The target is a DUF3168 domain-containing protein from Holdemanella.

Target sequence: MISESIYELLGQALDKKYDTYYLDQAPDDADCPYIQMYSIYDSPSQFKDCESGSFNLDVHVWHYRLDKRKEVANIMDDILRIAKQLKIEGHSVMCLCDGRRILVDNSTSTTYLHGVITLNFKYI

Starting nanobody, numbered sequentially along its chain: QVQLVESGGGLVQAGGSLRLSCAASGFIFSPKYSAWYRQAPGKEREWVAAIRGRDDSTKYADSVKGRFTISRDNAKNTVYLQMNSLKPEDTAVYYCYVRGFYQYWGQGTQVTVSA

A model of the two together, with the target as the first chain:
């Protein structure tokens, strides 16, 4: 699946620069900031001659330092930049940002900054 | 598929040395964290040593400080544990752990230190 290849390449590329985790596999004592990649949630289209499609991916950034909003924003910018540079042999890939936000998360005993950037990938 | 393949275990007399290797088969981009754990019969798995991918900084459990050295060779995707001055209480199955985008565990290699 091309979408799985894009997902894998993005995760590995981000992990070269940031602590990046598949789904909820971050350890309880993970150093911040860290990136968390969620599941893909669209299906590819099919054509007779080739596979093309589109999918969305939410990429999460967590930081325990509430005074680091600018750092979280910069990491989300970097996520988009790295995502736009991905190359899959034999395919044309495009990435757009469908939205981003930074919130304060109080759902645990530790208060976090929580950035979310939604990426849309299209491939042909 | 990425697999960790451990080697270098075996039987050694107290005071001896062994060098464990953990090689990645497949493709792992620059892991952020690599570690060795061990599990003796009837005990819980315990952390032994770790090396961070970013700056090669190392940490050791108190029980092995000064005797064990963790290192890595990024060109070979391999992590090493040099074990010197081995004691019978070091007898355990030793597991390699590598954290990148996914978490990976090796199958374990037996180290037995006879008195």
């Amino acid at each position: 699946m091309i979408s799985e290849s894009i997902y894998e390449l993005l995760g590995q590329a981000l992990d070269k620069k940031y602590d990046t985790y598949y789904l909820d596999q971050a350890p309880d004592d993970a150093d911040c900031p860290y990136i968390q990649m969620y599941s893909i949630y669209d299906s590819p289209s099919q054509f007779k001659d080739c596979e093309s499609g589109s999918f969305n991916l939410d990429v999460h950034v967590w930081h325990y330092r509430l005074d680091k909003r600018k750092e979280v924003a910069n990491i989300m910018d970097d996520i988009l930049r790295i995502a736009k540079q991905l190359k899959i042999e034999g395919h044309s890939v495009m990435c757009l940002c469908d939205g981003r936000r930074i919130l304060v998360d109080n759902s645990t005993s530790t208060t976090y900054l929580h950035g979310v950037i939604t990426l849309n990938f299209k491939y042909i | 598929q990425v697999q960790l393949v451990e080697s270098g275990g075996g039987l050694v007399q107290a005071g001896g040395s062994l060098r464990l290797s953990c090689a990645a088969s497949g493709f792992i981009f620059s892991p952020k964290y690599s570690a060795w754990y061990r599990q003796a019969p009837g005990k819980e798995r315990e952390w032994v040593a770790a090396i961070r991918g970013r700056d090669d900084s190392t940490k050791y459990a108190d029980s092995v400080k000064g005797r064990f050295t963790i290192s890595r060779d990024n060109a070979k995707n391999t992590v090493y544990l040099q074990m010197n001055s081995l004691k019978p209480e070091d007898t355990a199955v030793y597991y390699c752990y590598v954290r990148g985008f996914y978490q990976y565990w090796g199958q374990g290699t037996q180290v037995t230190v006879s008195a």

None of these binders has been made or tested; all structures and binding effects are predictions.

## Mutant 1

Suppose I28T+Q103N were introduced into the starting binder. What would happen to its binding?

It would likely improve, and this mutant becomes the current lead. In CDR3, Q103 only grazes target Q25, whereas the shorter N103 hydrogen-bonds to it. Binder Y102 also gains packing against target E8. Position 28 in CDR1 makes no lasting contact either way, although the two mutations' effects cannot be separated.

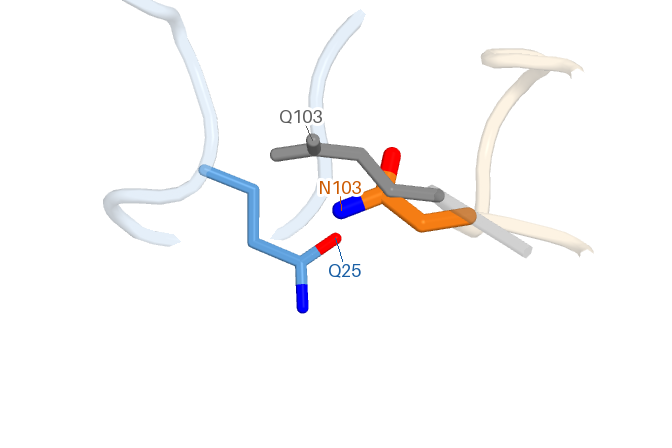
Q103N beside target Q25, with the old side chain in gray, the new one in orange and the target in blue. The close-ups each come from a single predicted structure, whose polar contacts are dashed; some don't hold up in repeat predictions, and the text doesn't count them.

## Mutant 2

Is R52K+D56G+Y102T worth pursuing for binding?

Yes, it is predicted to bind better, and all three mutations carry forward. In CDR2, R52's salt bridges to target D29 and D31 give way to K52 resting against D29 and hydrogen-bonding to its backbone. Position 56 stays out of contact. In CDR3, Y102 lies against target E8 and Y22, while T102 makes a backbone hydrogen bond to target D15.

The binder also shifts. In CDR1, F27 and T28 now reach target K16, and K32 leaves target D19, T20 and Y21 for the backbone of D15. The gain may reflect this new seating as a whole.

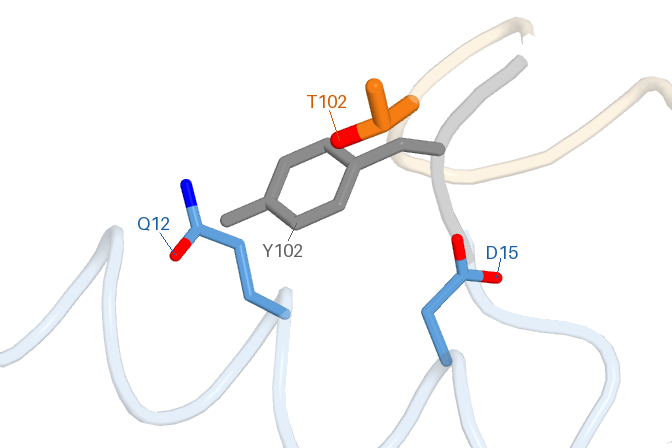
Y102T near target Q12 and D15, with the old binder overlaid on the new pose.

## Mutant 3

How does binding shift, if at all, with K52Y?

It is predicted to shift downward, so K52 stays. Tyrosine merely brushes target D29, losing lysine's packing and its hydrogen bond to the D29 backbone. A flexible, positive side chain probably suits this acidic loop better than a bulky neutral ring.

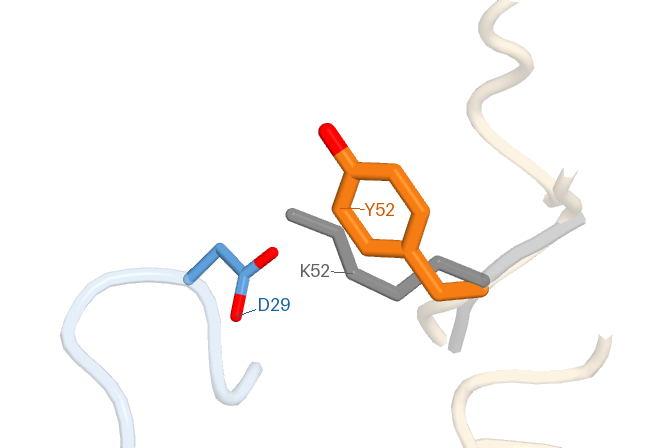
K52Y next to target D29.

## Mutant 4

What does F29L do to binding?

It enhances predicted binding and joins the current lead. Neither side chain at this CDR1 position holds a contact with the target. Elsewhere, the backbone of binder D55 gains a hydrogen bond to target D31. The loops may settle differently, but the contacts offer no direct explanation.

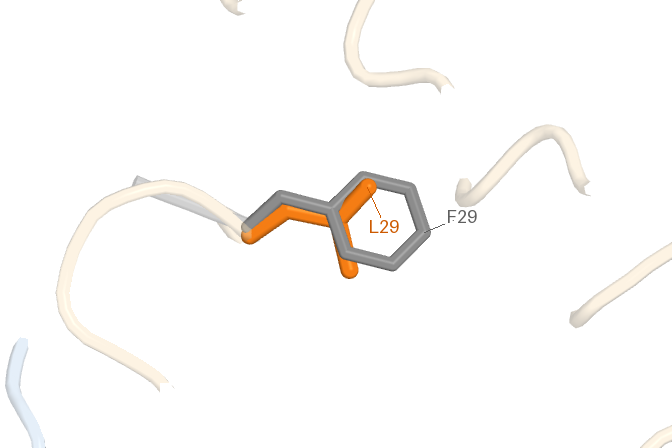
F29L, with no target residue near enough to draw.

## Mutant 5

Which binds the target more strongly, F27Q or the current lead?

The current lead is expected to, and it keeps F27. Both side chains lie against target K16, but an aromatic ring may cover lysine's hydrocarbon stem better than polar glutamine does. Contacts also disappear beyond CDR1, between binder R54, D55 and R99 and target P33, D31 and Y21, respectively.

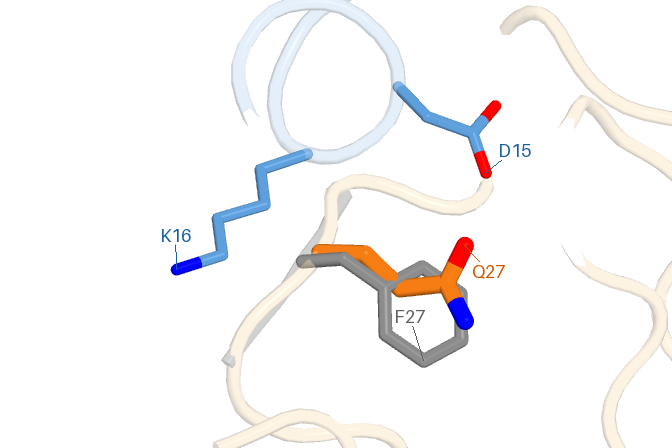
F27Q beside target D15 and K16.

## Mutant 6

Where does K52R+R99Q stand relative to the current lead?

Far behind in predicted binding, so neither mutation is kept. In CDR3, R99 hydrogen-bonds to target Y21, lies against Y21 and P27, and forms a salt bridge with D29. Q99 retains none of this. R52 makes its own salt bridge to target D29, while binder D55 loses its bond to target D31. Losing R99 is the likelier cause, though the pairing leaves that unproven.

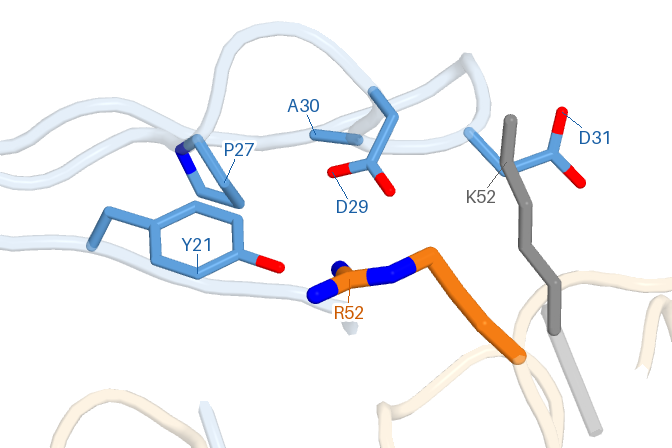
K52R among target Y21, P27, D29, A30 and D31.

## Mutant 7

Suppose F101V were introduced. What would happen to binding?

It would probably weaken, so F101 remains. This CDR3 residue spans the target's helix (Y7, E8, G11, Q12, D15), loop (T20, Y21, Y22) and strand (M37). Valine keeps the loop and D15 contacts and adds a backbone bond to target Q25, but loses the rest. It seems too small to fill the site.

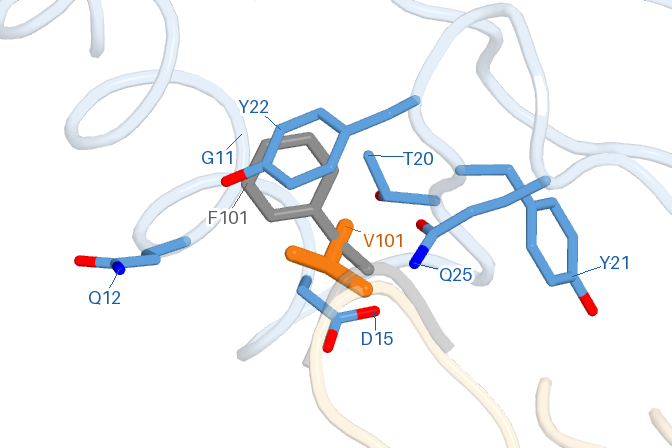
F101V with target G11, Q12, D15, T20, Y21, Y22 and Q25.

## Mutant 8

Is G53K+D55E+F101L worth pursuing for binding?

No, it is modelled to bind worse and is set aside. Leucine reaches more of the target helix than valine does, yet still misses target Y7, E8 and M37. In CDR2, K53 adds hydrogen bonds to the target backbone at D31 and P33, but E55 lets go of D31, and binder R54 loses its salt bridge to target E71. Either loop could account for the decline.

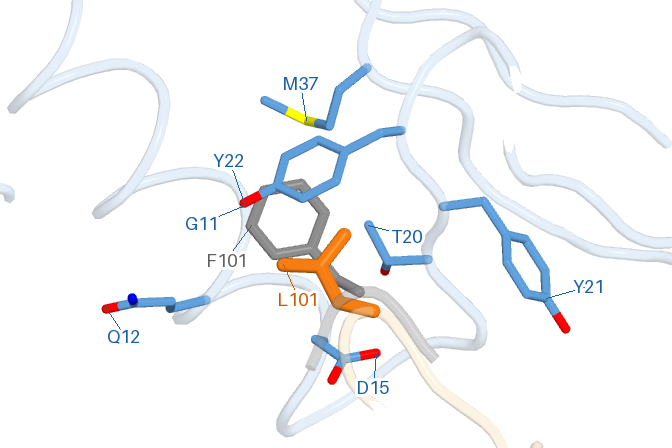
F101L with target G11, Q12, D15, T20, Y21, Y22 and M37.

## Mutant 9

How does binding shift, if at all, with G100S?

The prediction shifts sharply downward, and G100 stays. This CDR3 glycine sits just within reach of target D15, D19, T20 and Y21. Serine gains a hydrogen bond to D15, but binder R54 and D55 lose contacts with target P33, E71 and D31. Glycine's small size or backbone freedom may be what lets CDR2 and CDR3 engage together.

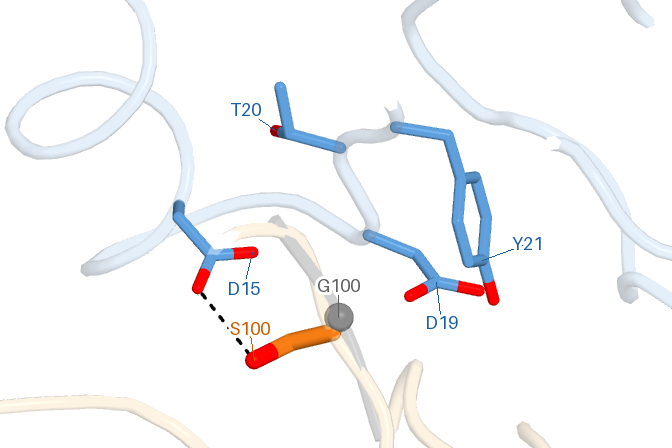
G100S near target D15, D19, T20 and Y21.

## Mutant 10

What does T28E+F101Y do to binding?

It impairs computed binding, so the current lead is unchanged. E28 preserves the backbone-to-backbone hydrogen bond with target K16. Y101 keeps most of phenylalanine's contacts and hydrogen-bonds to target E8, but loses target Y7. CDR2 again gives up contacts with target D31, P33 and E71. The added hydroxyl may unsettle the ring, although T28E could also contribute.

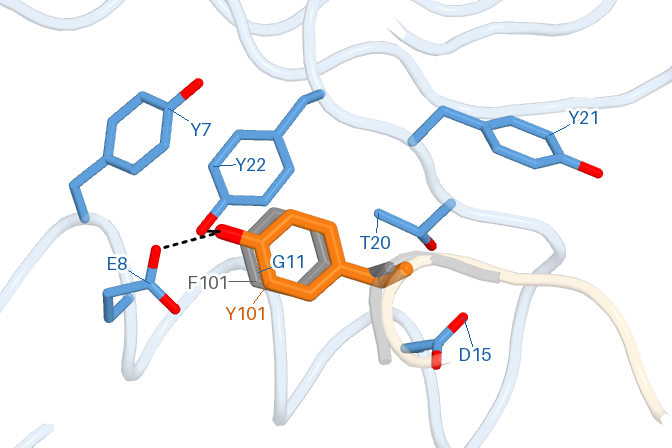
F101Y with target Y7, E8, G11, D15, T20, Y21 and Y22.

## Mutant 11

Which binds more strongly, Y104K or the current lead?

The mutant appears stronger in the prediction and becomes the current lead. Y104 in CDR3 hardly reaches target D15, whereas K104 forms a salt bridge with it. Pairing a positive charge with this acidic helix residue plausibly explains the gain.

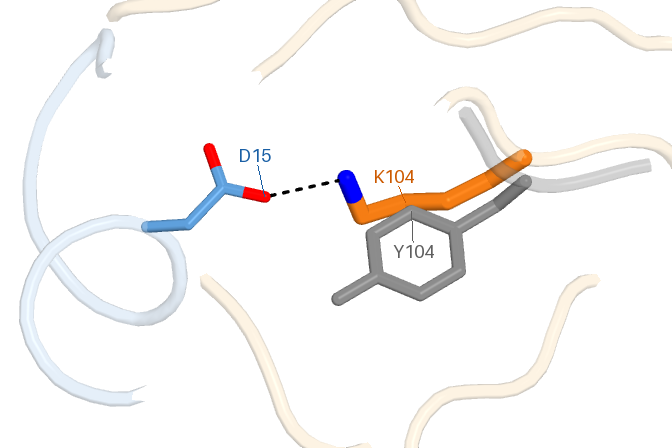
Y104K beside target D15.

## Mutant 12

Where does K52R+T102D+K104Y stand relative to the current lead?

Behind it in predicted binding, and nothing carries forward. K104Y undoes the previous gain, trading the salt bridge with target D15 for a hydrogen bond. D102 loses threonine's side-chain bond to D15 and brings a negative charge nearby. R52 adds a salt bridge to target D31, which apparently does not compensate.

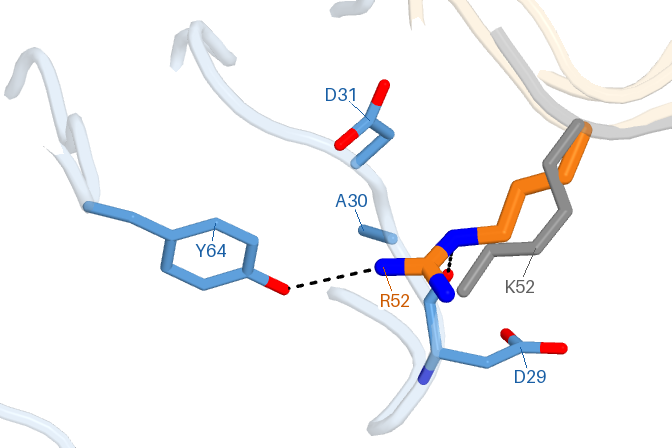
K52R with target D29, A30, D31 and Y64.

## Mutant 13

Suppose R54Y were introduced. What would happen to binding?

Probably little change at all, so the current lead keeps R54. Tyrosine preserves this CDR2 position's backbone bond to target D31. It gives up the salt bridge to target E71 but extends its packing from target P33 to D31 and C32. The two effects may roughly cancel.

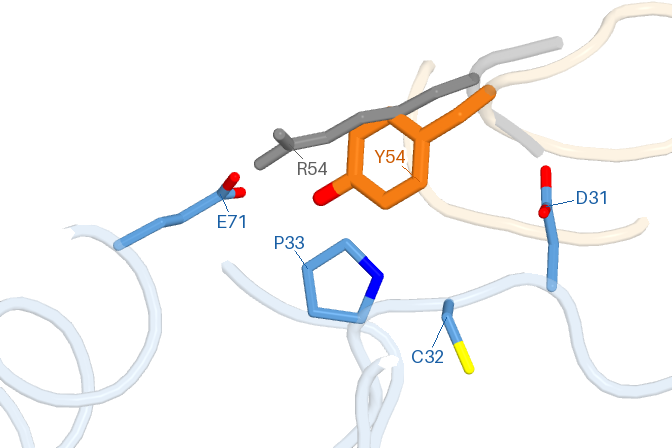
R54Y near target D31, C32, P33 and E71.

## Mutant 14

Is K32L worth pursuing for binding?

No, it is predicted to bind far worse, and K32 stays. This CDR1 lysine forms a salt bridge with target D15 and hydrogen-bonds to the backbone of D15 and Y18. Leucine's side chain can do neither and simply rests against target D19. The charged amino group appears to be a major anchor where the target helix ends.

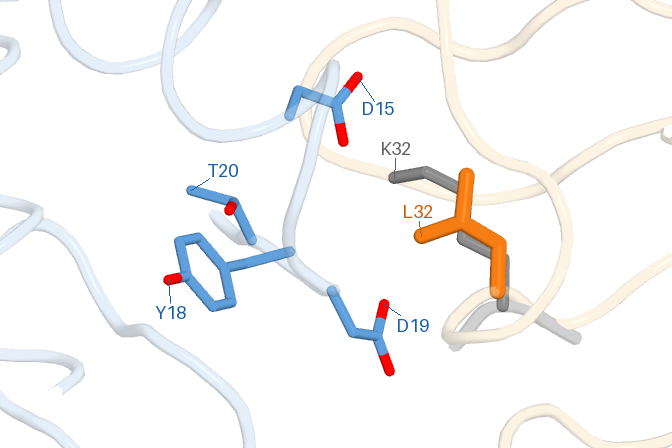
K32L among target D15, Y18, D19 and T20.

## Mutant 15

How does binding shift, if at all, with G26Y+P31N?

It is expected to shift downward, so both CDR1 mutations are dropped. Y26, like glycine, only skims target K16. P31 sits against target Y18, while N31 manages just a glancing contact with target D19. Lost packing may be responsible, though replacing either glycine or proline can also reshape a loop.

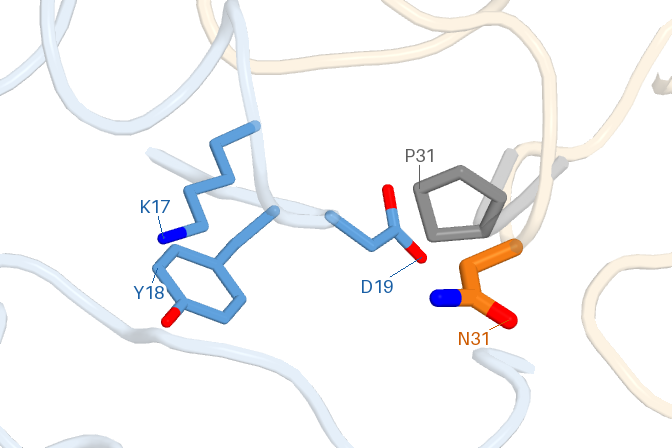
P31N beside target K17, Y18 and D19.

## Mutant 16

What does T28Y do to binding?

It leaves predicted binding about the same, and T28 is retained. The hydrogen bond to target K16 joins two backbones, which likely explains why it survives the swap. Tyrosine adds packing against target K17 without evident benefit.

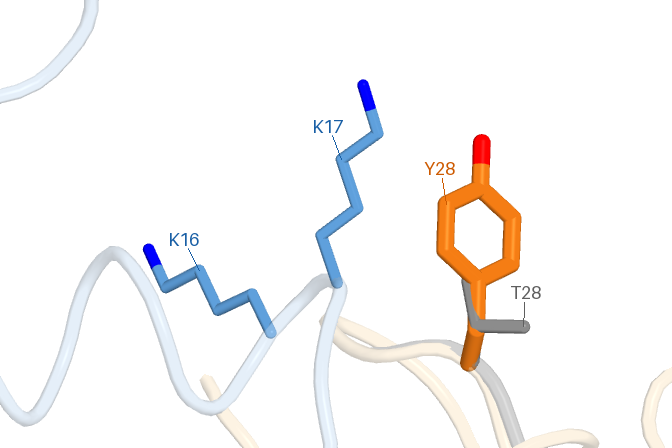
T28Y next to target K16 and K17.

## Mutant 17

Which binds more strongly, F27M+G53E+R54K or the current lead?

The current lead, by a wide predicted margin, so it stands. Its F27 rests on target K16, its G53 lies near target D31, and its R54 engages target D31, P33 and E71. The mutant cannot be placed reliably on the target, so its contacts are unknown. Repulsion between E53 and target D31 is plausible but remains a guess.

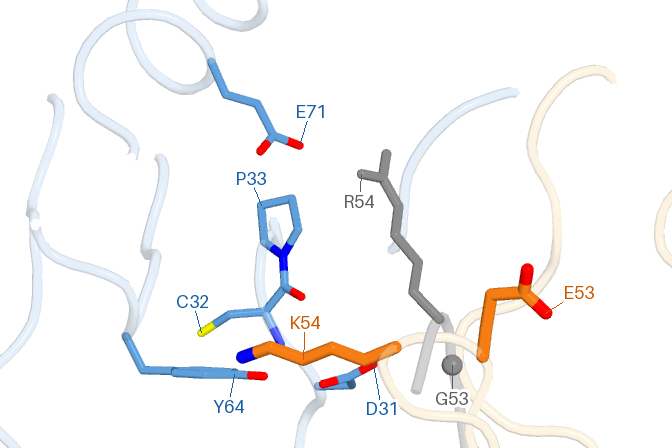
R54K and G53E overlaid on the earlier design's pose, with target D31, C32, P33, Y64 and E71.

## What the target wants

The best design overall is mutant 11, which carries I28T+F29L+R52K+D56G+Y102T+Q103N+Y104K. It is predicted to bind far better than the starting nanobody, through a confidently modelled interface.

Final sequence: QVQLVESGGGLVQAGGSLRLSCAASGFTLSPKYSAWYRQAPGKEREWVAAIKGRDGSTKYADSVKGRFTISRDNAKNTVYLQMNSLKPEDTAVYYCYVRGFTNKWGQGTQVTVSA

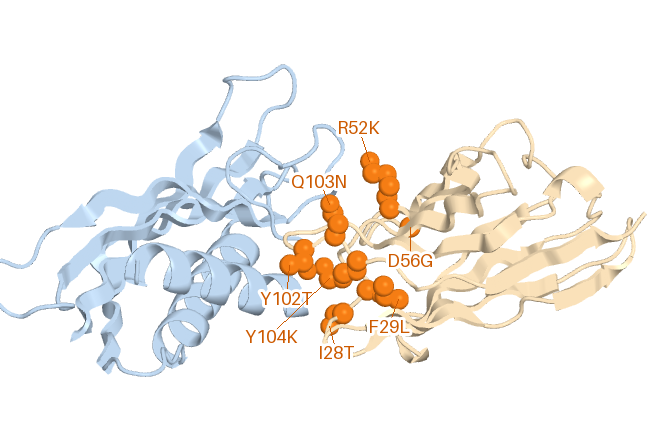
The whole final complex, with the target in pale blue, the binder in pale orange and side chains changed from the start as orange spheres.

The predictions favor phenylalanine at binder position 101, bridging the target's helix, its T20 to Y22 loop and M37, with glycine beside it at 100. Around this center they favor positive side chains facing the target's acids: binder K32 and K104 at target D15, supported by hydrogen bonds from binder T102, and binder K52 and R99 at target D29. In CDR1, they favor F27 against target K16, leucine at 29 despite its lack of contact, and possibly P31 against target Y18. Binder positions 28 and 54, which both bond through their backbones, tolerate tyrosine.

They disfavor valine at 101, serine at 100, glutamine at 27 and the neutral replacements tried at 32 and 52. Leucine or tyrosine at 101, glutamine at 99 and acidic residues at 53 or 102 also look risky, though these appear only in combinations. A new hydrogen bond or salt bridge is no assurance of better predicted binding when established contacts are lost along the way.